# Side-chain replacements in a minibinder against a pyridoxamine 5'-phosphate oxidase domain protein

The target was a pyridoxamine 5'-phosphate oxidase N-terminal domain-containing protein from Gammaproteobacteria.

Target sequence: MTEQNNQVPKTDDGADLVAEVRDFIATRKLLNLASLAEDGQPHASTAPFLAADGNFYLYVSDLSEHAANLKTNSKASVIFNADEADTKQAFARLRVTFNVAASMIERGGEAFQNRIEQLREKFGPVMDHLKDLEDFNLFELKPSAGRYVKGFGRAYALEGLEKQVALHLKDGHKEKKSDAA

Starting minibinder: SGAERAAAARALRAVLPDSPLSEEEMVTAFENMSGDDFFEFMFSLDLGDDPDRNEGLKILIDYYRKIKNQ

The predicted pose of the binder on its target:
């Protein structure tokens, strides 16, 4: 019965959009971050990051403004852009955005050690110099509402990195599809 | 200290050997980096197995933290 519901229009991509988003994010070493100072002032920055298990991870010093911001306000936003030099048309530039919620991962646990090892794999020996400095903080950024744009008229709503939602271009209020078809 | 600053200047040359800046210009620019920019710079360096670059990075991290925490 449920497998025969061909009345719902297929997305024109037919593809696993979340896999496309993960592949694009995997090409990046930096994310763009919008964070909030304690007084509400927006702060725009870039940061090295790790994508793993549907989340983003930052390992940042107390000396950085974005670390101070994330400690006092867990709400932030991230964007990943393709480089303009790699894009034939400005409107075709790939971009992915997410609202994120920041939380700190405490030192001394397996979760902390696993992410430090993954950061070491991504960025190399710099992590050997930073990993034991206690004025550095590991933040987990958990993504929620997101948007993937891959061209004019090709924008899609996302729910985190693990789920695909309905094609944004289709008319109406299509419900999110949490388990892929 | 002056000795620590001089070590940082030499470390900057080790990690940026092709920079047209003098050592004094490099260390002055480094001292004025924001925390966000400094740590992005650190993550951008290709250290490889070069022991001079790895030691240079350690010196730079220690120096920056010292001058910004004091």
């Amino acid at each position: 019965m449920t497998e025969q519901n061909n009345q719902v229009p297929k997305t024109d991509d037919g593809a696993d959009l979340v896999a496309e988003v993960r592949d694009f994010i995997a090409t990046r070493k930096l994310l763009n971050l919008a964070s909030l100072a304690e007084d509400g002032q927006p702060h725009a920055s870039t940061a090295p990051f790790l994508a793993a298990d549907g989340n983003f991870y930052l390992y940042v010093s107390d000396l950085s403004e974005h670390a101070a911001n994330l400690k006092t306000n867990s709400k932030a936003s991230v964007i990943f852009n393709a480089d303009e030099a790699d894009t034939k048309q400005a409107f075709a530039r790939l971009r992915v955005t997410f609202n994120v919620a920041a939380s700190m991962i405490e030192r001394g646990g397996e979760a902390f050690q696993n992410r430090i090892e993954q950061l070491r794999e991504k960025f190399g020996p710099v992590m050997d110099h930073l990993k034991d400095l206690e004025d550095f903080n590991l933040f987990e950024l958990k993504p929620s509402a997101g948007r993937y744009v891959k061209g004019f008229g090709r924008a899609y709503a996302l729910e985190g990195l693990e789920k695909q939602v309905a094609l944004h271009l289709k008319d109406g209020h299509k419900e999110k599809k949490s388990d892929a078809a | 200290s002056g000795a620590e600053r001089a070590a940082a200047a030499r470390a900057l040359r080790a990690v940026l050997p092709d920079s047209p800046l003098s050592e004094e210009e490099m260390v002055t620019a480094f001292e004025n980096m924001s925390g966000d920019d400094f740590f992005e710079f650190m993550f951008s360096l290709d250290l490889g197995d070069d022991p001079d670059r790895n030691e240079g990075l350690k010196i730079l991290i220690d120096y920056y933290r010292k001058i910004k925490n004091q």

All structures and binding outcomes described here were predicted by computation, not measured.

## Design 1: K58N

The replacement K58N, in binder helix 4, was predicted to be harmless. Lysine had only grazed target H129, whereas asparagine lay against it and formed a hydrogen bond. Binder R65 also reached target L63, but binder I61 lost its contact with target H129, so gains and losses may have cancelled. The starting sequence remained the template, the best design so far and the basis for the next replacement.

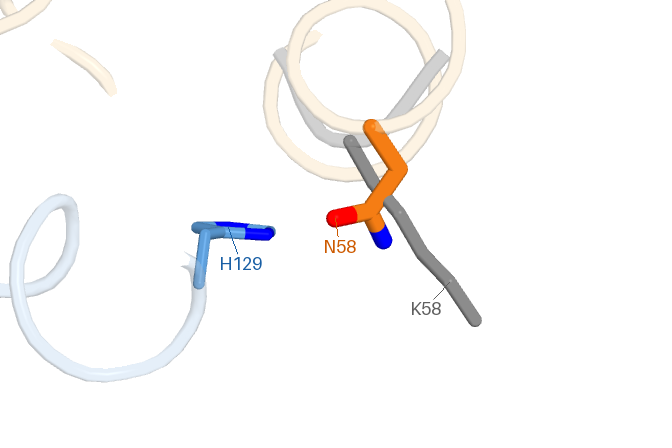
K58N beside target H129, with the old side chain in gray, the new one in orange and the target in blue. Throughout, dashed lines are the polar contacts of just the one model drawn; only those that persist from model to model count as bonds in the text.

## Design 2: D36R+M42D

Together, the helix 3 replacements D36R+M42D were predicted to be harmful. In the template, binder D36 hydrogen-bonded to target H43 and the backbone of target E65 and H66, while binder M42 brushed target V126. The variant could not be placed reliably on the target, so its contacts were unknown. Arginine probably could not take over from a hydrogen-bond acceptor, and aspartate may have been ill suited to a nonpolar neighbor, but either could have been responsible. The pair was dropped.

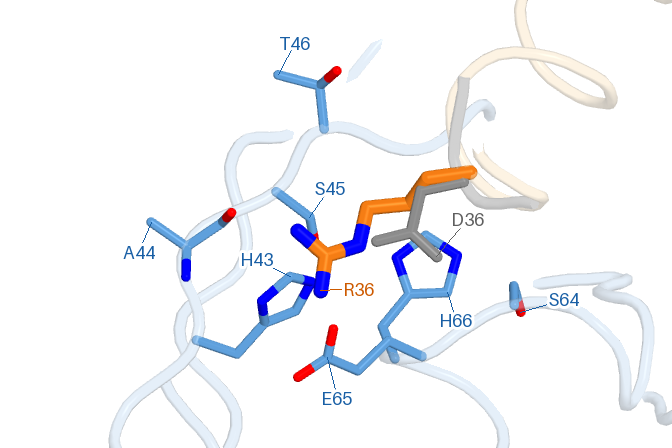
D36R, with the variant overlaid on the template's pose, near target H43, E65 and H66.

## Design 3: N54H

A helpful effect was predicted for N54H, in helix 4. Asparagine had hydrogen-bonded to target H129. Histidine kept a side-chain hydrogen bond and also packed against target P125 and H129. Its ring, which offers both polar atoms and a flat face, apparently outweighed the loss of packing between binder I61 and target H129 and between binder R65 and target L133. This design became the template.

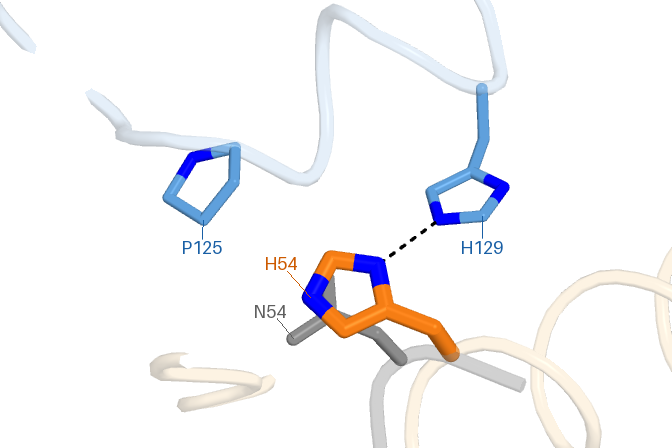
N54H with target P125 and H129.

## Design 4: L57S

L57S, also in helix 4, was predicted to be harmless but brought no advantage. Leucine had rested on target V126 and H129, and serine traded that packing for a hydrogen bond to H129. Binder M42, I61 and R65 gained contacts with target V126, H129 and L133, respectively, which may have compensated for the smaller side chain. The template kept L57.

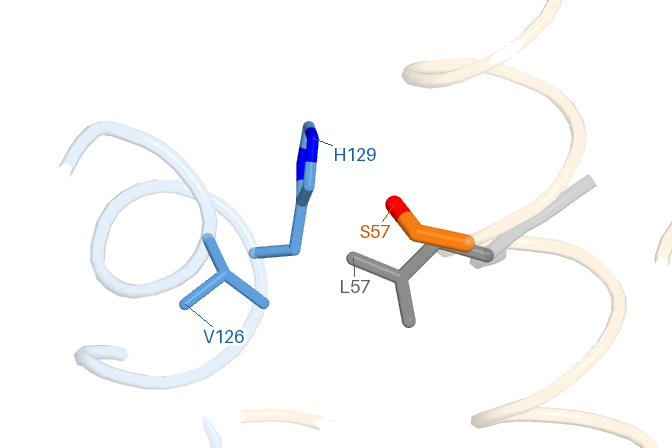
L57S next to target V126 and H129.

## Design 5: F39V

In helix 3, F39V was predicted to be very helpful. Phenylalanine had packed against target S61, L63 and F136. Valine kept S61 and F136 and exchanged L63, in a loop, for V60, in a strand. In addition, binder D36 gained a hydrogen bond to target H66, and binder F43 reached target Y59. The smaller side chain plausibly let the whole helix settle more snugly against the target. The design was adopted as the template.

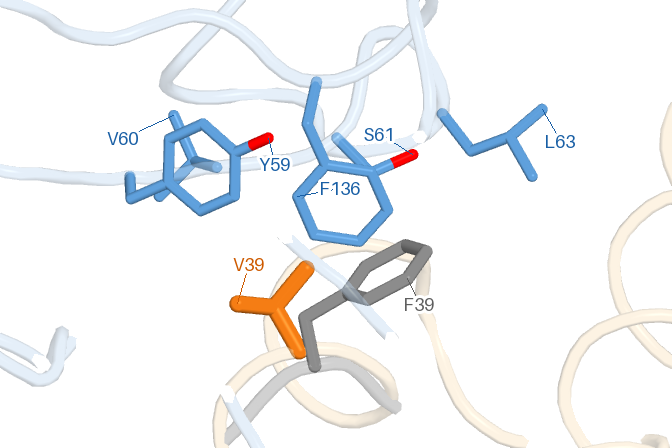
F39V among target Y59, V60, S61, L63 and F136.

## Design 6: F43M

One helical turn further along, F43M was computed to be harmless. Binder F43 had occupied a hydrophobic patch formed by target P48, Y59, F123, M127 and L130, and methionine retained all but Y59. Elsewhere, binder E40 gained packing against target P48, while binder K58 lost it against target H129. A large, flexible nonpolar chain thus seemed to serve about as well as a ring. The template was unchanged.

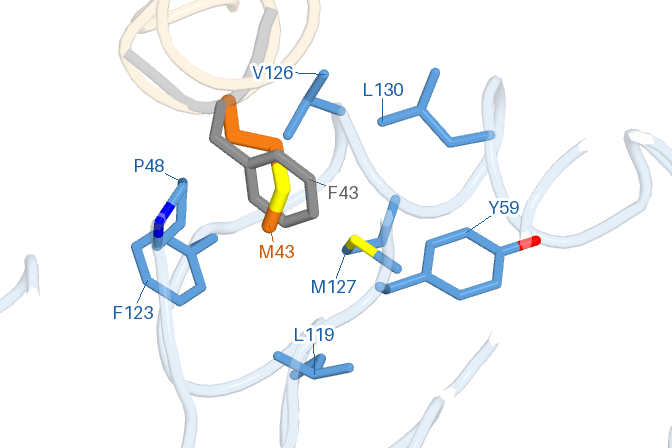
F43M surrounded by target P48, Y59, F123, M127 and L130.

## Design 7: R65F

The prediction for R65F, in helix 4, was that it would be harmful. Arginine had formed a salt bridge with target D135, whereas phenylalanine packed against target L63, D135 and F136. New contacts also joined binder G35 and D36 to target S64, and binder I61 to target L133. These additions apparently did not make up for leaving a carboxylate beside a nonpolar ring without its positive partner. R65 was retained.

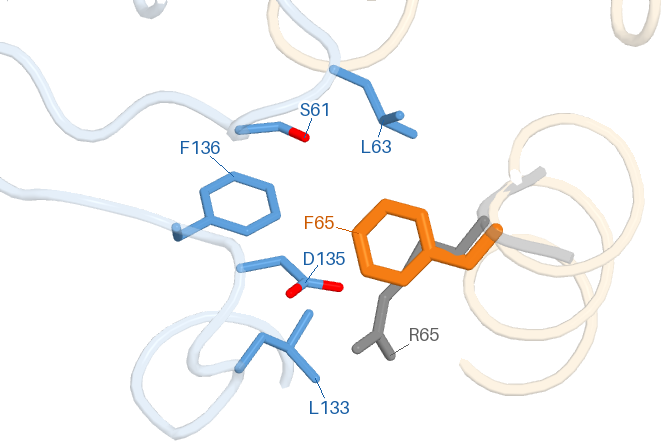
R65F near target L63, L133, D135 and F136.

## Design 8: I61D

I61D, in the same helix, was predicted to be harmful. Isoleucine had lain against target L130, but aspartate made only a glancing contact with target L133. Binder F38 gained packing against target L63, yet binder D36 lost a hydrogen bond to target H66, and binder H54 and K68 lost packing against target H129 and L63, respectively. A charge facing leucines probably unsettled the wider interface, and the replacement was discarded.

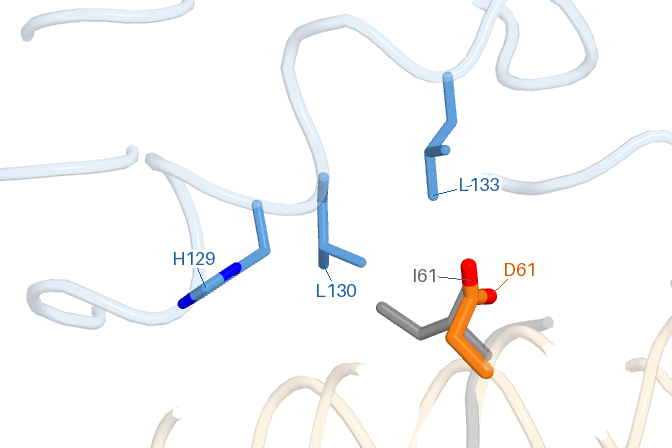
I61D with target H129, L130 and L133.

## Design 9: D36E+M42I

The helix 3 pair D36E+M42I was predicted to be helpful. Glutamate preserved the hydrogen bonds of aspartate to target H43 and H66 and to the backbone of target E65 and H66, while its longer chain added packing against target H43 and S64. Binder I42 sat against target L130, which methionine had only skimmed, although binder K58 lost packing against target H129. Either replacement could have supplied the benefit, and both entered the template.

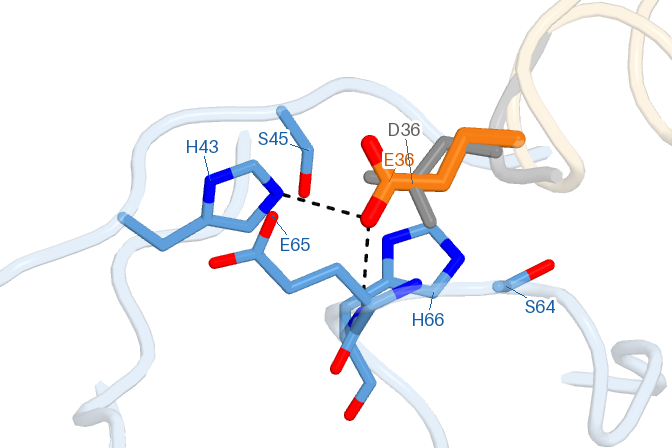
D36E beside target H43, S64, E65 and H66.

## Design 10: T28I

T28I, in helix 2, came out as harmless in the prediction. Neither threonine nor isoleucine made a lasting contact with the target, which probably explained why the change in polarity mattered so little. It was not carried forward.

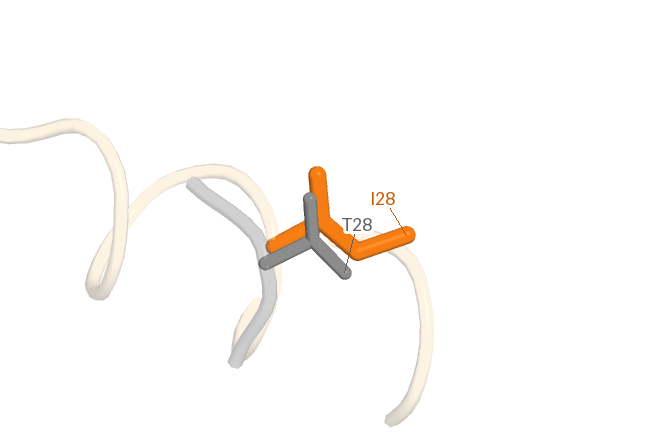
T28I, with no target residue close enough to be drawn.

## Design 11: V39Y

A very harmful effect was predicted for V39Y, in helix 3. Tyrosine kept valine's contacts with target S61 and F136 but touched target L130 in place of V60. Binder E36 gained packing against target E65, while binder F43 lost target Y59. Contacts with V60 and Y59 had also been missing with phenylalanine at binder position 39, suggesting that an aromatic ring was too bulky for the helix to sit well. Valine stayed.

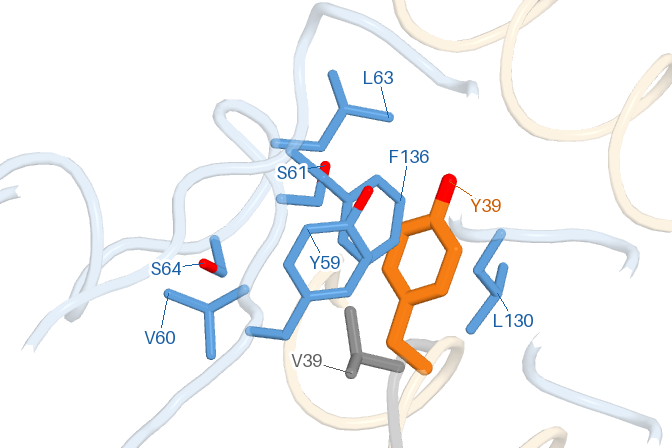
V39Y among target Y59, V60, S61, L130 and F136.

## Design 12: L45R

The loop replacement L45R was predicted to be harmless. Leucine and arginine alike made only marginal contact with target V126. This position seemed peripheral enough to accept a charge, but with no gain the template kept L45.

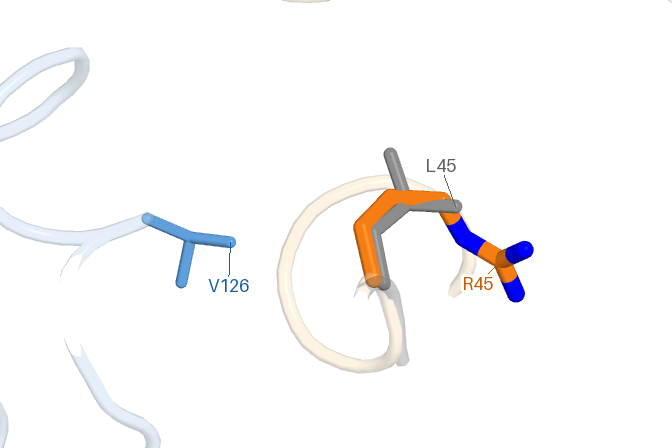
L45R near target V126.

## Design 13: R65K

In helix 4, the predicted effect of R65K was harmless. Lysine gave up arginine's packing against target L133 but maintained the salt bridge with target D135. Taken with R65F, this suggested that positive charge mattered more here than packing. The template again kept arginine.

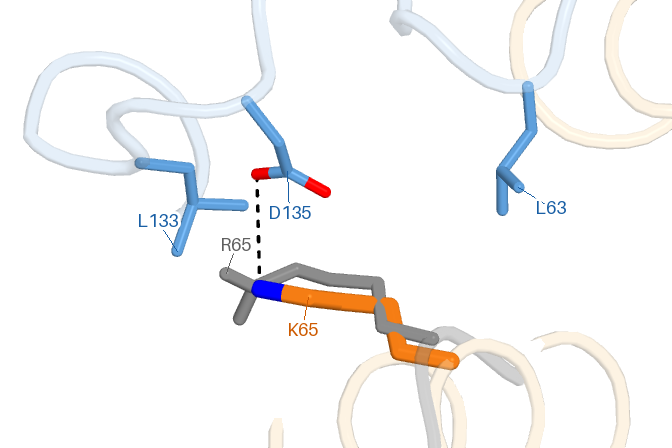
R65K with target L63, L133 and D135.

## Design 14: V39L+E40Q

V39L+E40Q, at adjacent positions in helix 3, was predicted to be highly harmful. Leucine kept target V60 and F136 but exchanged target S61 for P48. Glutamine, like glutamate, packed against target L30 and hydrogen-bonded to target T46. Binder E36 lost a hydrogen bond to target H66, and binder F43 lost target Y59, reversing gains that had accompanied F39V. That pattern pointed to excess bulk at position 39, although the loss of charge at position 40 could also have contributed. Neither replacement was kept.

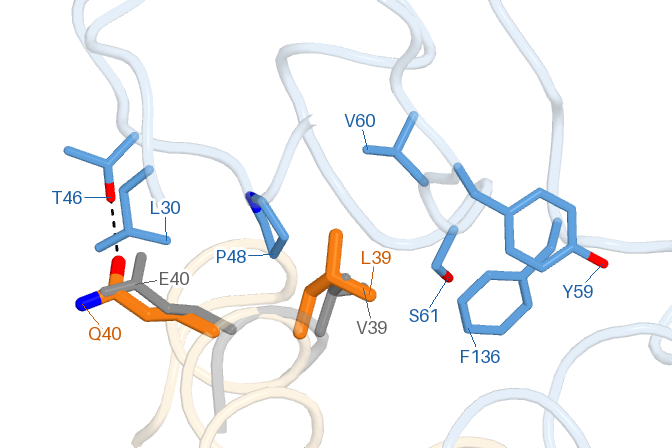
V39L+E40Q near target L30, T46, P48, V60, S61 and F136.

## Design 15: E36L+R65A

Combining replacements in helices 3 and 4, E36L+R65A was predicted to be very harmful. Leucine touched target S45 and H66 but could form none of glutamate's hydrogen bonds. Alanine lost both the salt bridge with target D135 and the packing against target L133, and binder V39 no longer rested on target S61. Removing polar anchors from both helices probably explained the result, though their shares could not be separated. The template was unchanged.

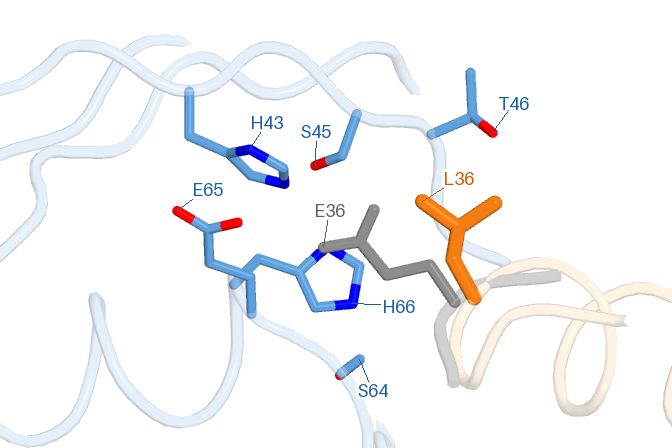
E36L beside target H43, S45, S64, E65 and H66.

## The final design

Design 9 was the best overall, carrying D36E+F39V+M42I+N54H. It was predicted to bind far better than the starting minibinder, and its interface was modelled with confidence.

Final sequence: SGAERAAAARALRAVLPDSPLSEEEMVTAFENMSGEDFVEFIFSLDLGDDPDRHEGLKILIDYYRKIKNQ

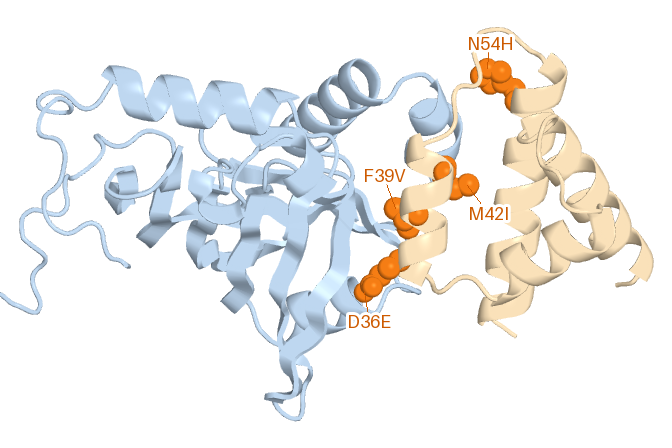
The final complex, with the target in pale blue, the binder in pale orange and side chains that differ from the start as orange spheres.

## What the target wants from a binder

Binder helices 3 and 4 carried most of the modelled interface. The clearest predicted preference was for compact valine at binder position 39, against target V60, S61 and F136. Position 43 suited a large hydrophobic residue, phenylalanine or methionine, on the patch around target F123 and M127. At position 54, histidine was favored over asparagine beside target P125 and H129.

The predictions also favored a positive side chain at binder position 65, opposite target D135, and were consistent with a need for a carboxylate at position 36, near target H43 and H66. Glutamate there and isoleucine at position 42, against target L130, were favored as a pair, though neither was tested alone. Binder E40 hydrogen-bonded to target T46, but the value of its charge remained unresolved. Binder positions 28, 45, 57 and 58 tolerated the replacements tried.

The predictions argued against aromatic residues, and possibly leucine, at binder position 39, against aspartate in place of the hydrophobic I61, and against trading the salt bridge at position 65 for nonpolar packing.